Client: My target is a carboxymuconolactone decarboxylase-like domain-containing protein: MTTNENSNETYAPAPEQRFSMPDQAPEWYRAMIDLDRVSRGSVDPVLGELVRTRASQINGCAFCLDMHTVDARKNGEQEHRLHTLAAWRETPYFTVKERAALALTEAVTLVTTGHVPDEVYQEAAKHFEPQELAHLIAIIITINAWNRIAITTRLSPAPKRG

My starting minibinder is: SYQKMFQTVINWFFHSDSKDALEFLEDFHAYLRANGDLDEPRNQRLLELIEHLMEVLRERVAEEEAAEANN

Where do they meet?

Consultant: The binder's first helix lays Phe6, Ile10, Phe13 and Phe14 across target Pro22, Tyr29, Ile33, Met67 and Trp146. Its third helix adds packing and salt bridges to target Asp23, Arg30 and Arg37. All structures and binding effects here are computed, not measured.

Client: What does p.Gln3Thr + p.Arg42Phe do to the binder?

Consultant: This candidate is predicted to bind worse. In the parent sequence, our best so far, Gln3 touches target Gln17 and Arg42 pairs with target Asp23. Phenylalanine cannot form that salt bridge, but no reliable pose emerges to show the cause.

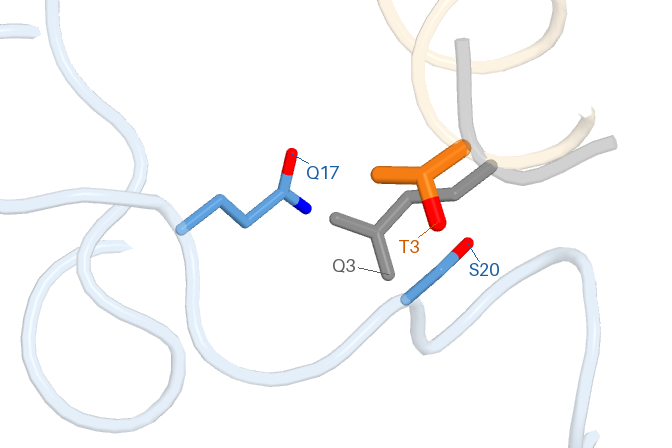
p.Gln3Thr near target Gln17 and Ser20, with the old side chain gray, the new orange and target residues blue. In every panel, a dashed line is a polar contact in that particular model; the description keeps to bonds found in a majority of the models.

Client: And p.Gln3Leu + p.His52Tyr?

Consultant: Predicted binding is improved, and both carry forward. Leu3 trades target Gln17 for Phe19 and Ser20, plausibly suiting a hydrophobic side chain. Tyr52 still rests against target Arg30 and Ile33, hydrogen-bonding to the Arg30 backbone instead of Asp34.

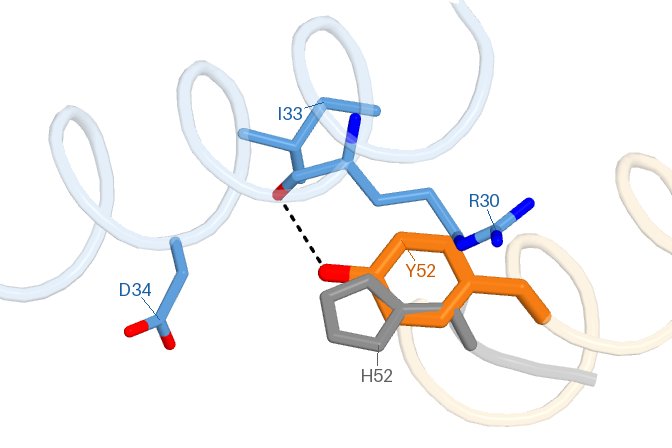
p.His52Tyr with target Arg30, Ile33 and Asp34.

Client: What about p.Asn11Gln?

Consultant: It is favored by the calculation and joins the parent sequence. Asn11 bonds to the target backbone at Ala158; Gln11 bonds at Ser156 while packing against Ala158. The extra methylene probably lets it do both.

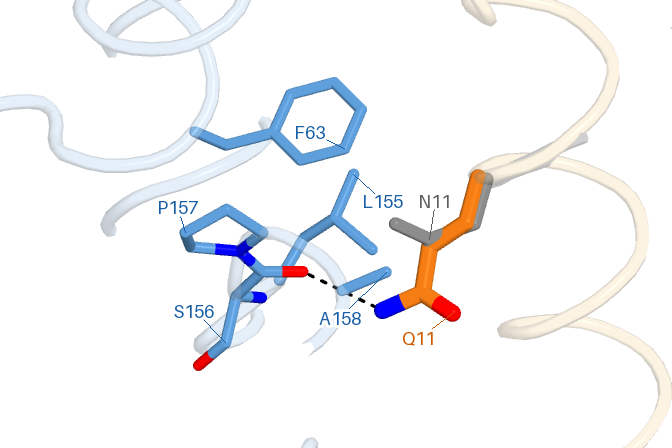
p.Asn11Gln with target Ser156, Pro157 and Ala158.

Client: How does p.Phe14Ile + p.Leu49Phe fare?

Consultant: It is expected to be a far weaker binder and cannot be placed confidently. The parent's Phe14 nestles against target Phe63, Met67 and Trp146, and its Leu49 against target Pro22. Isoleucine may fill that aromatic patch poorly, though neither mutation is isolated.

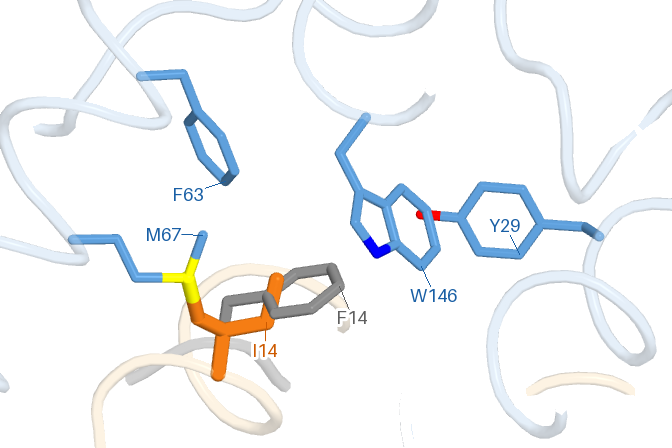
p.Phe14Ile with target Phe63, Met67 and Trp146.

Client: And p.Phe14Gly + p.Ser16Gln?

Consultant: Predicted binding is greatly reduced, with no dependable pose. Glycine leaves no side chain for that patch, while the binder's loop residue Ser16 only grazes target Lys74, so I suspect the missing ring.

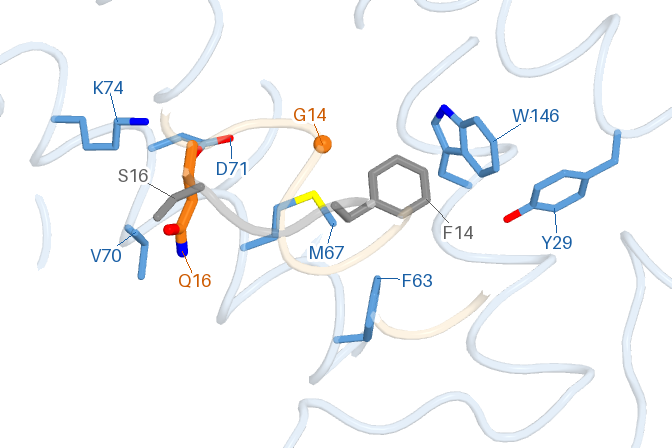
p.Phe14Gly + p.Ser16Gln with target Phe63, Met67, Lys74 and Trp146.

Client: What of p.Leu3Ile + p.Ile10Ala?

Consultant: The pair is predicted to be strongly deleterious, and its placement is uncertain. Alanine may leave a gap where Ile10 meets target Pro22 and Tyr29; isoleucine's branching could also disturb position 3's fit against target Phe19 and Ser20.

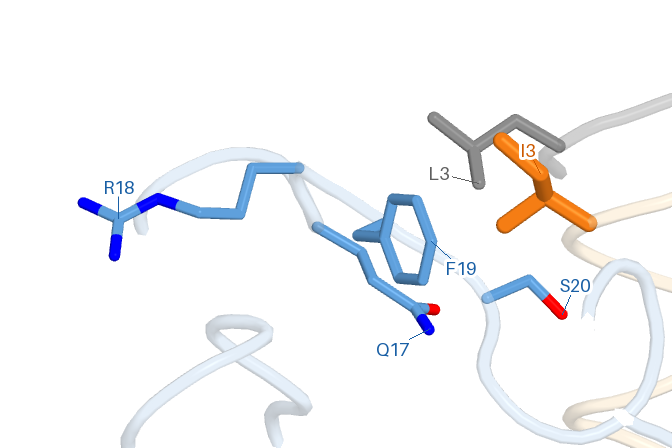
p.Leu3Ile with target Gln17, Phe19 and Ser20.

Client: And p.Phe6Trp + p.Phe28Met + p.Leu49Phe?

Consultant: This is predicted to bind better and becomes the parent sequence. Trp6 keeps target Ser20, Pro22 and Asp23 under a larger ring, while Phe49 adds target Tyr29 to its Pro22 contact. Binder Tyr2 gains a hydrogen bond to target Asp23. Position 28, in the second helix, has no stable contact either way. Fuller aromatic packing may explain the gain, and Phe49's presence here points to Ile14 in the earlier loss.

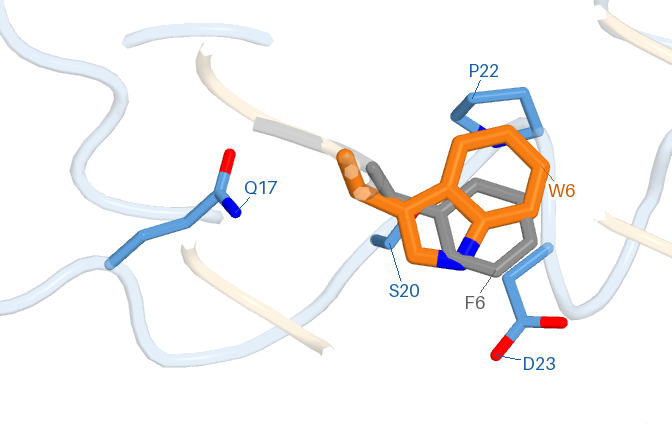
p.Phe6Trp with target Ser20, Pro22 and Asp23.

Client: What happens with p.Leu3Gln + p.Phe49Leu?

Consultant: These reversions are strongly disfavored by the calculation. Gln3 hydrogen-bonds to target Gln17 but loses Phe19, and Leu49 leaves target Pro22 and Tyr29 for Arg30. Hydrophobic packing seems important at one or both positions.

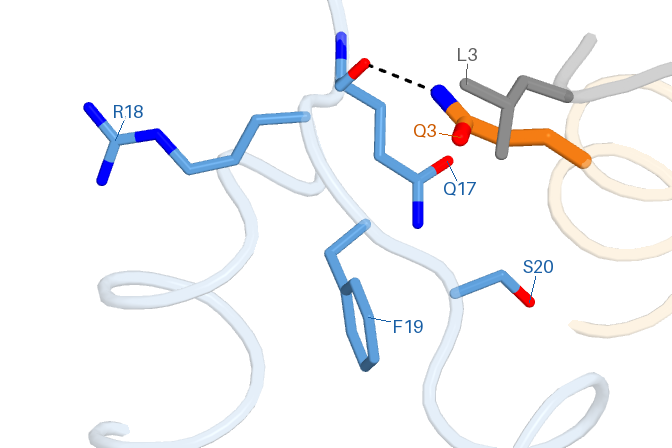
p.Leu3Gln with target Gln17 and Phe19.

Client: And p.Tyr2Glu + p.Ser16Tyr + p.Arg45Gln?

Consultant: Predicted binding is reduced. Target Asp23 loses its hydrogen bond with binder Tyr2 and its salt bridge with binder Arg45, and faces a negative glutamate, a likely penalty. Position 16 swaps a backbone hydrogen bond with target Lys74 for contact with Ala158.

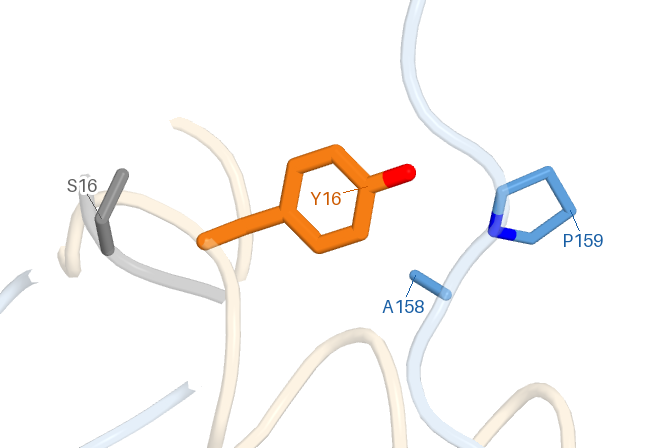
p.Ser16Tyr near target Ala158 and Pro159, with the old binder laid onto the new pose.

Client: How about p.Leu53Lys + p.Val56Ile?

Consultant: It is expected to be a weaker binder. Both third-helix residues merely brush target Ile33, and neither replacement holds a contact. Such small changes do not readily explain the result.

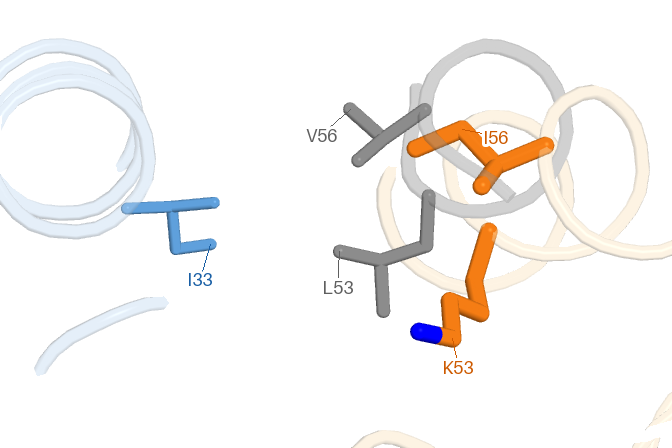
p.Leu53Lys + p.Val56Ile with target Ile33.

Client: And p.Phe14Trp + p.Tyr52Phe?

Consultant: The calculation disfavors it. Trp14 keeps phenylalanine's partners, adding target Ile33 and a hydrogen bond to Tyr29, but Phe52 lacks the hydroxyl that bonds to target Arg30's backbone. That loss, or tryptophan's bulk, may outweigh the added contacts.

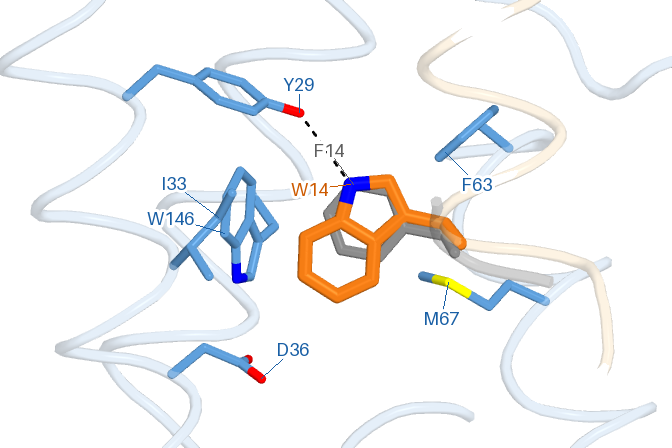
p.Phe14Trp with target Tyr29, Ile33, Phe63, Met67 and Trp146.

Client: What about p.Phe14Leu + p.Ser16Asn?

Consultant: It is predicted to bind far worse, without a trustworthy pose. Leucine may be a poor substitute for a flat ring against target Phe63 and Trp146, although Ser16's backbone bond to target Lys74 could also suffer.

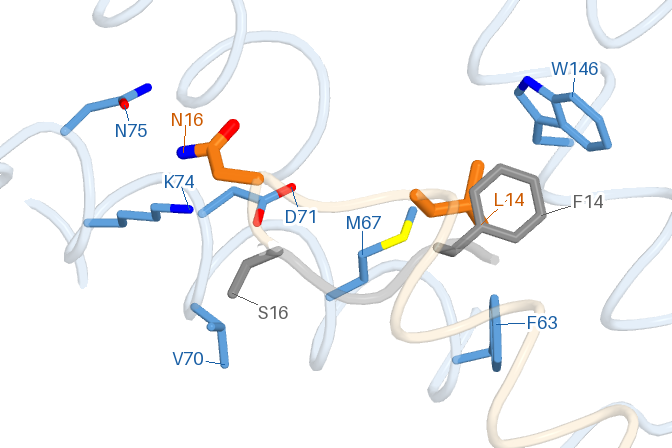
p.Phe14Leu + p.Ser16Asn laid onto the earlier pose, near target Phe63, Met67, Lys74 and Trp146.

Client: And p.Trp6Tyr + p.Gln7Thr + p.Phe14Asn?

Consultant: Together they are predicted to be deleterious. Tyr6 retains tryptophan's partners, Thr7 hydrogen-bonds to target Gln17 instead of Ser156, and Asn14 keeps only target Met67. Lost aromatic packing may contribute, but the contacts do not explain why this candidate suffers less than those with Leu14 or Ile14.

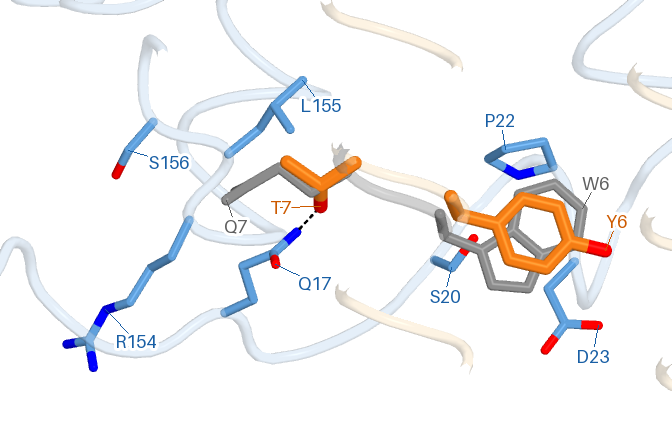
p.Trp6Tyr + p.Gln7Thr with target Gln17, Pro22, Leu155 and Ser156.

Client: What does p.Asp17Glu do?

Consultant: Predicted binding is essentially unchanged, so Asp17 stays. The longer side chain turns a glancing contact with target Lys74 into a salt bridge, perhaps too exposed to water to help.

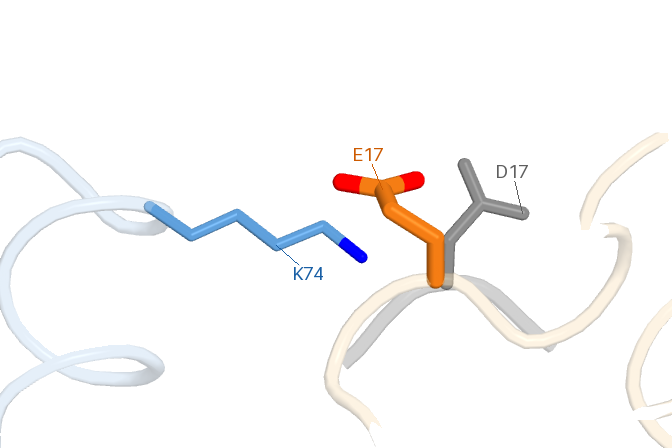
p.Asp17Glu with target Lys74.

Client: And p.Gln7Lys?

Consultant: It is predicted to be neutral and is not kept. Lysine gives up glutamine's packing against target Gln17 and Leu155 but still hydrogen-bonds to Ser156, which may suffice.

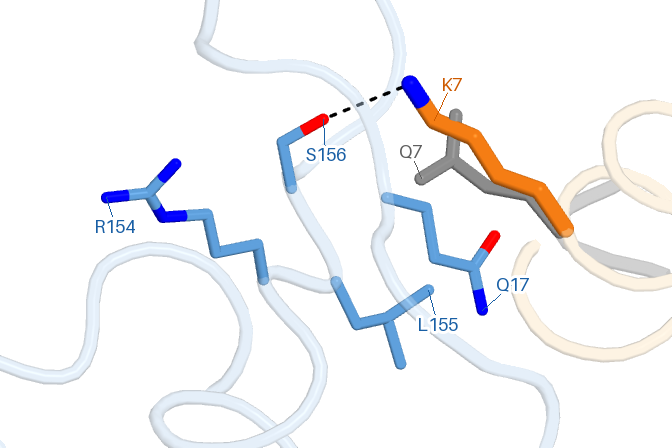
p.Gln7Lys with target Gln17, Leu155 and Ser156.

Client: How does p.Leu3Gln + p.Trp6Tyr compare?

Consultant: It is predicted to bind worse. Gln3 again loses target Phe19, and the smaller Tyr6 keeps target Pro22 and Asp23 but loses Ser20. Thinner coverage of this stretch is a plausible cause.

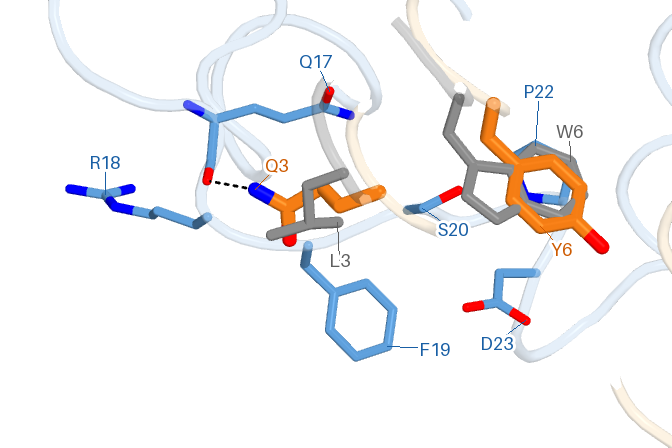
p.Leu3Gln + p.Trp6Tyr with target Phe19, Ser20, Pro22 and Asp23.

Client: And p.Ser16Tyr + p.Asn43Leu?

Consultant: This is expected to be a stronger binder, and both are kept. Tyr16 gives up the backbone bond to target Lys74 and only skims Ala158; position 43 has no lasting contact before or after. The benefit may be indirect: binder His15 gains a hydrogen bond to target Asp66, and leucine generally suits helices better than asparagine.

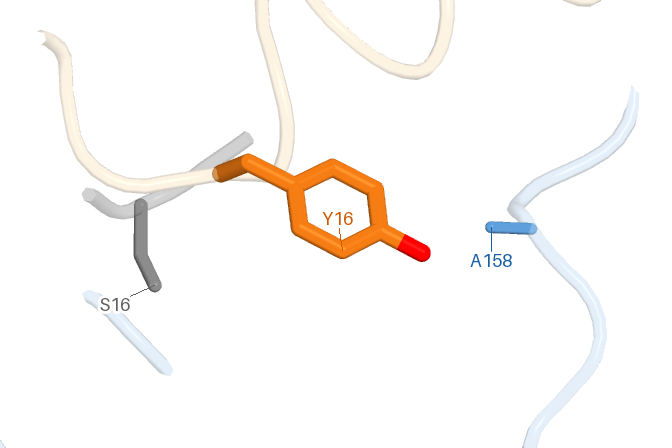
p.Ser16Tyr near target Ala158, with the old binder laid onto the new pose.

Client: What about p.Lys19Arg + p.Asp27Glu?

Consultant: Predicted binding is about the same, so the parent sequence stands. Both second-helix positions keep their charge and make no steady contact with the target.

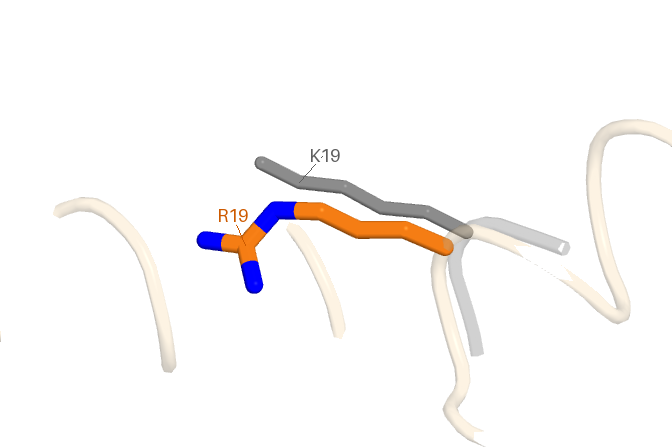
p.Lys19Arg, with no target residue close enough to draw.

Client: Which design is best overall?

Consultant: The one carrying p.Gln3Leu + p.Phe6Trp + p.Asn11Gln + p.Ser16Tyr + p.Phe28Met + p.Asn43Leu + p.Leu49Phe + p.His52Tyr. It has a confidently modelled interface and is predicted to bind far better than the start: SYLKMWQTVIQWFFHYDSKDALEFLEDMHAYLRANGDLDEPRLQRLLEFIEYLMEVLRERVAEEEAAEANN

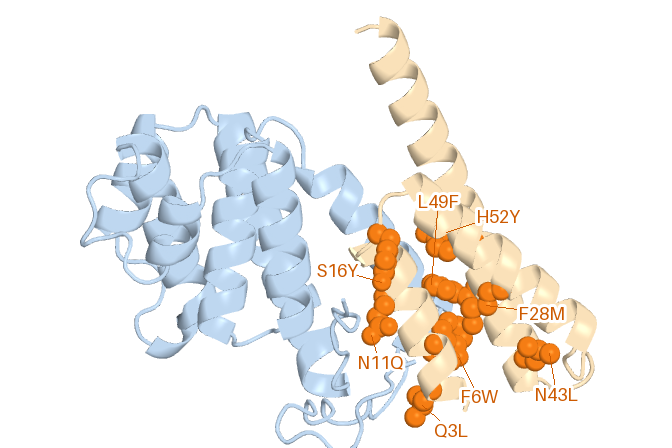
The final complex, with the target pale blue, the binder pale orange and side chains differing from the start as orange spheres.

Client: So what does this target want?

Consultant: The predictions favor a hydrophobic, largely aromatic binder face: Phe14 against target Phe63, Met67 and Trp146; Trp6, Ile10 and Phe49 around target Pro22; Leu3 on target Phe19; and Tyr52 on target Arg30. Around it, they favor Gln11 reaching the target backbone at Ser156, the only gain traced to a single mutation. The best design also pairs Arg45 with target Asp23 and His15 with target Asp66, while binder position 7 tolerates lysine and 17 either acid.

They argue against replacing binder Phe14, shrinking Ile10, making position 3 polar or putting negative charge beside target Asp23, although each warning rests on combined mutations.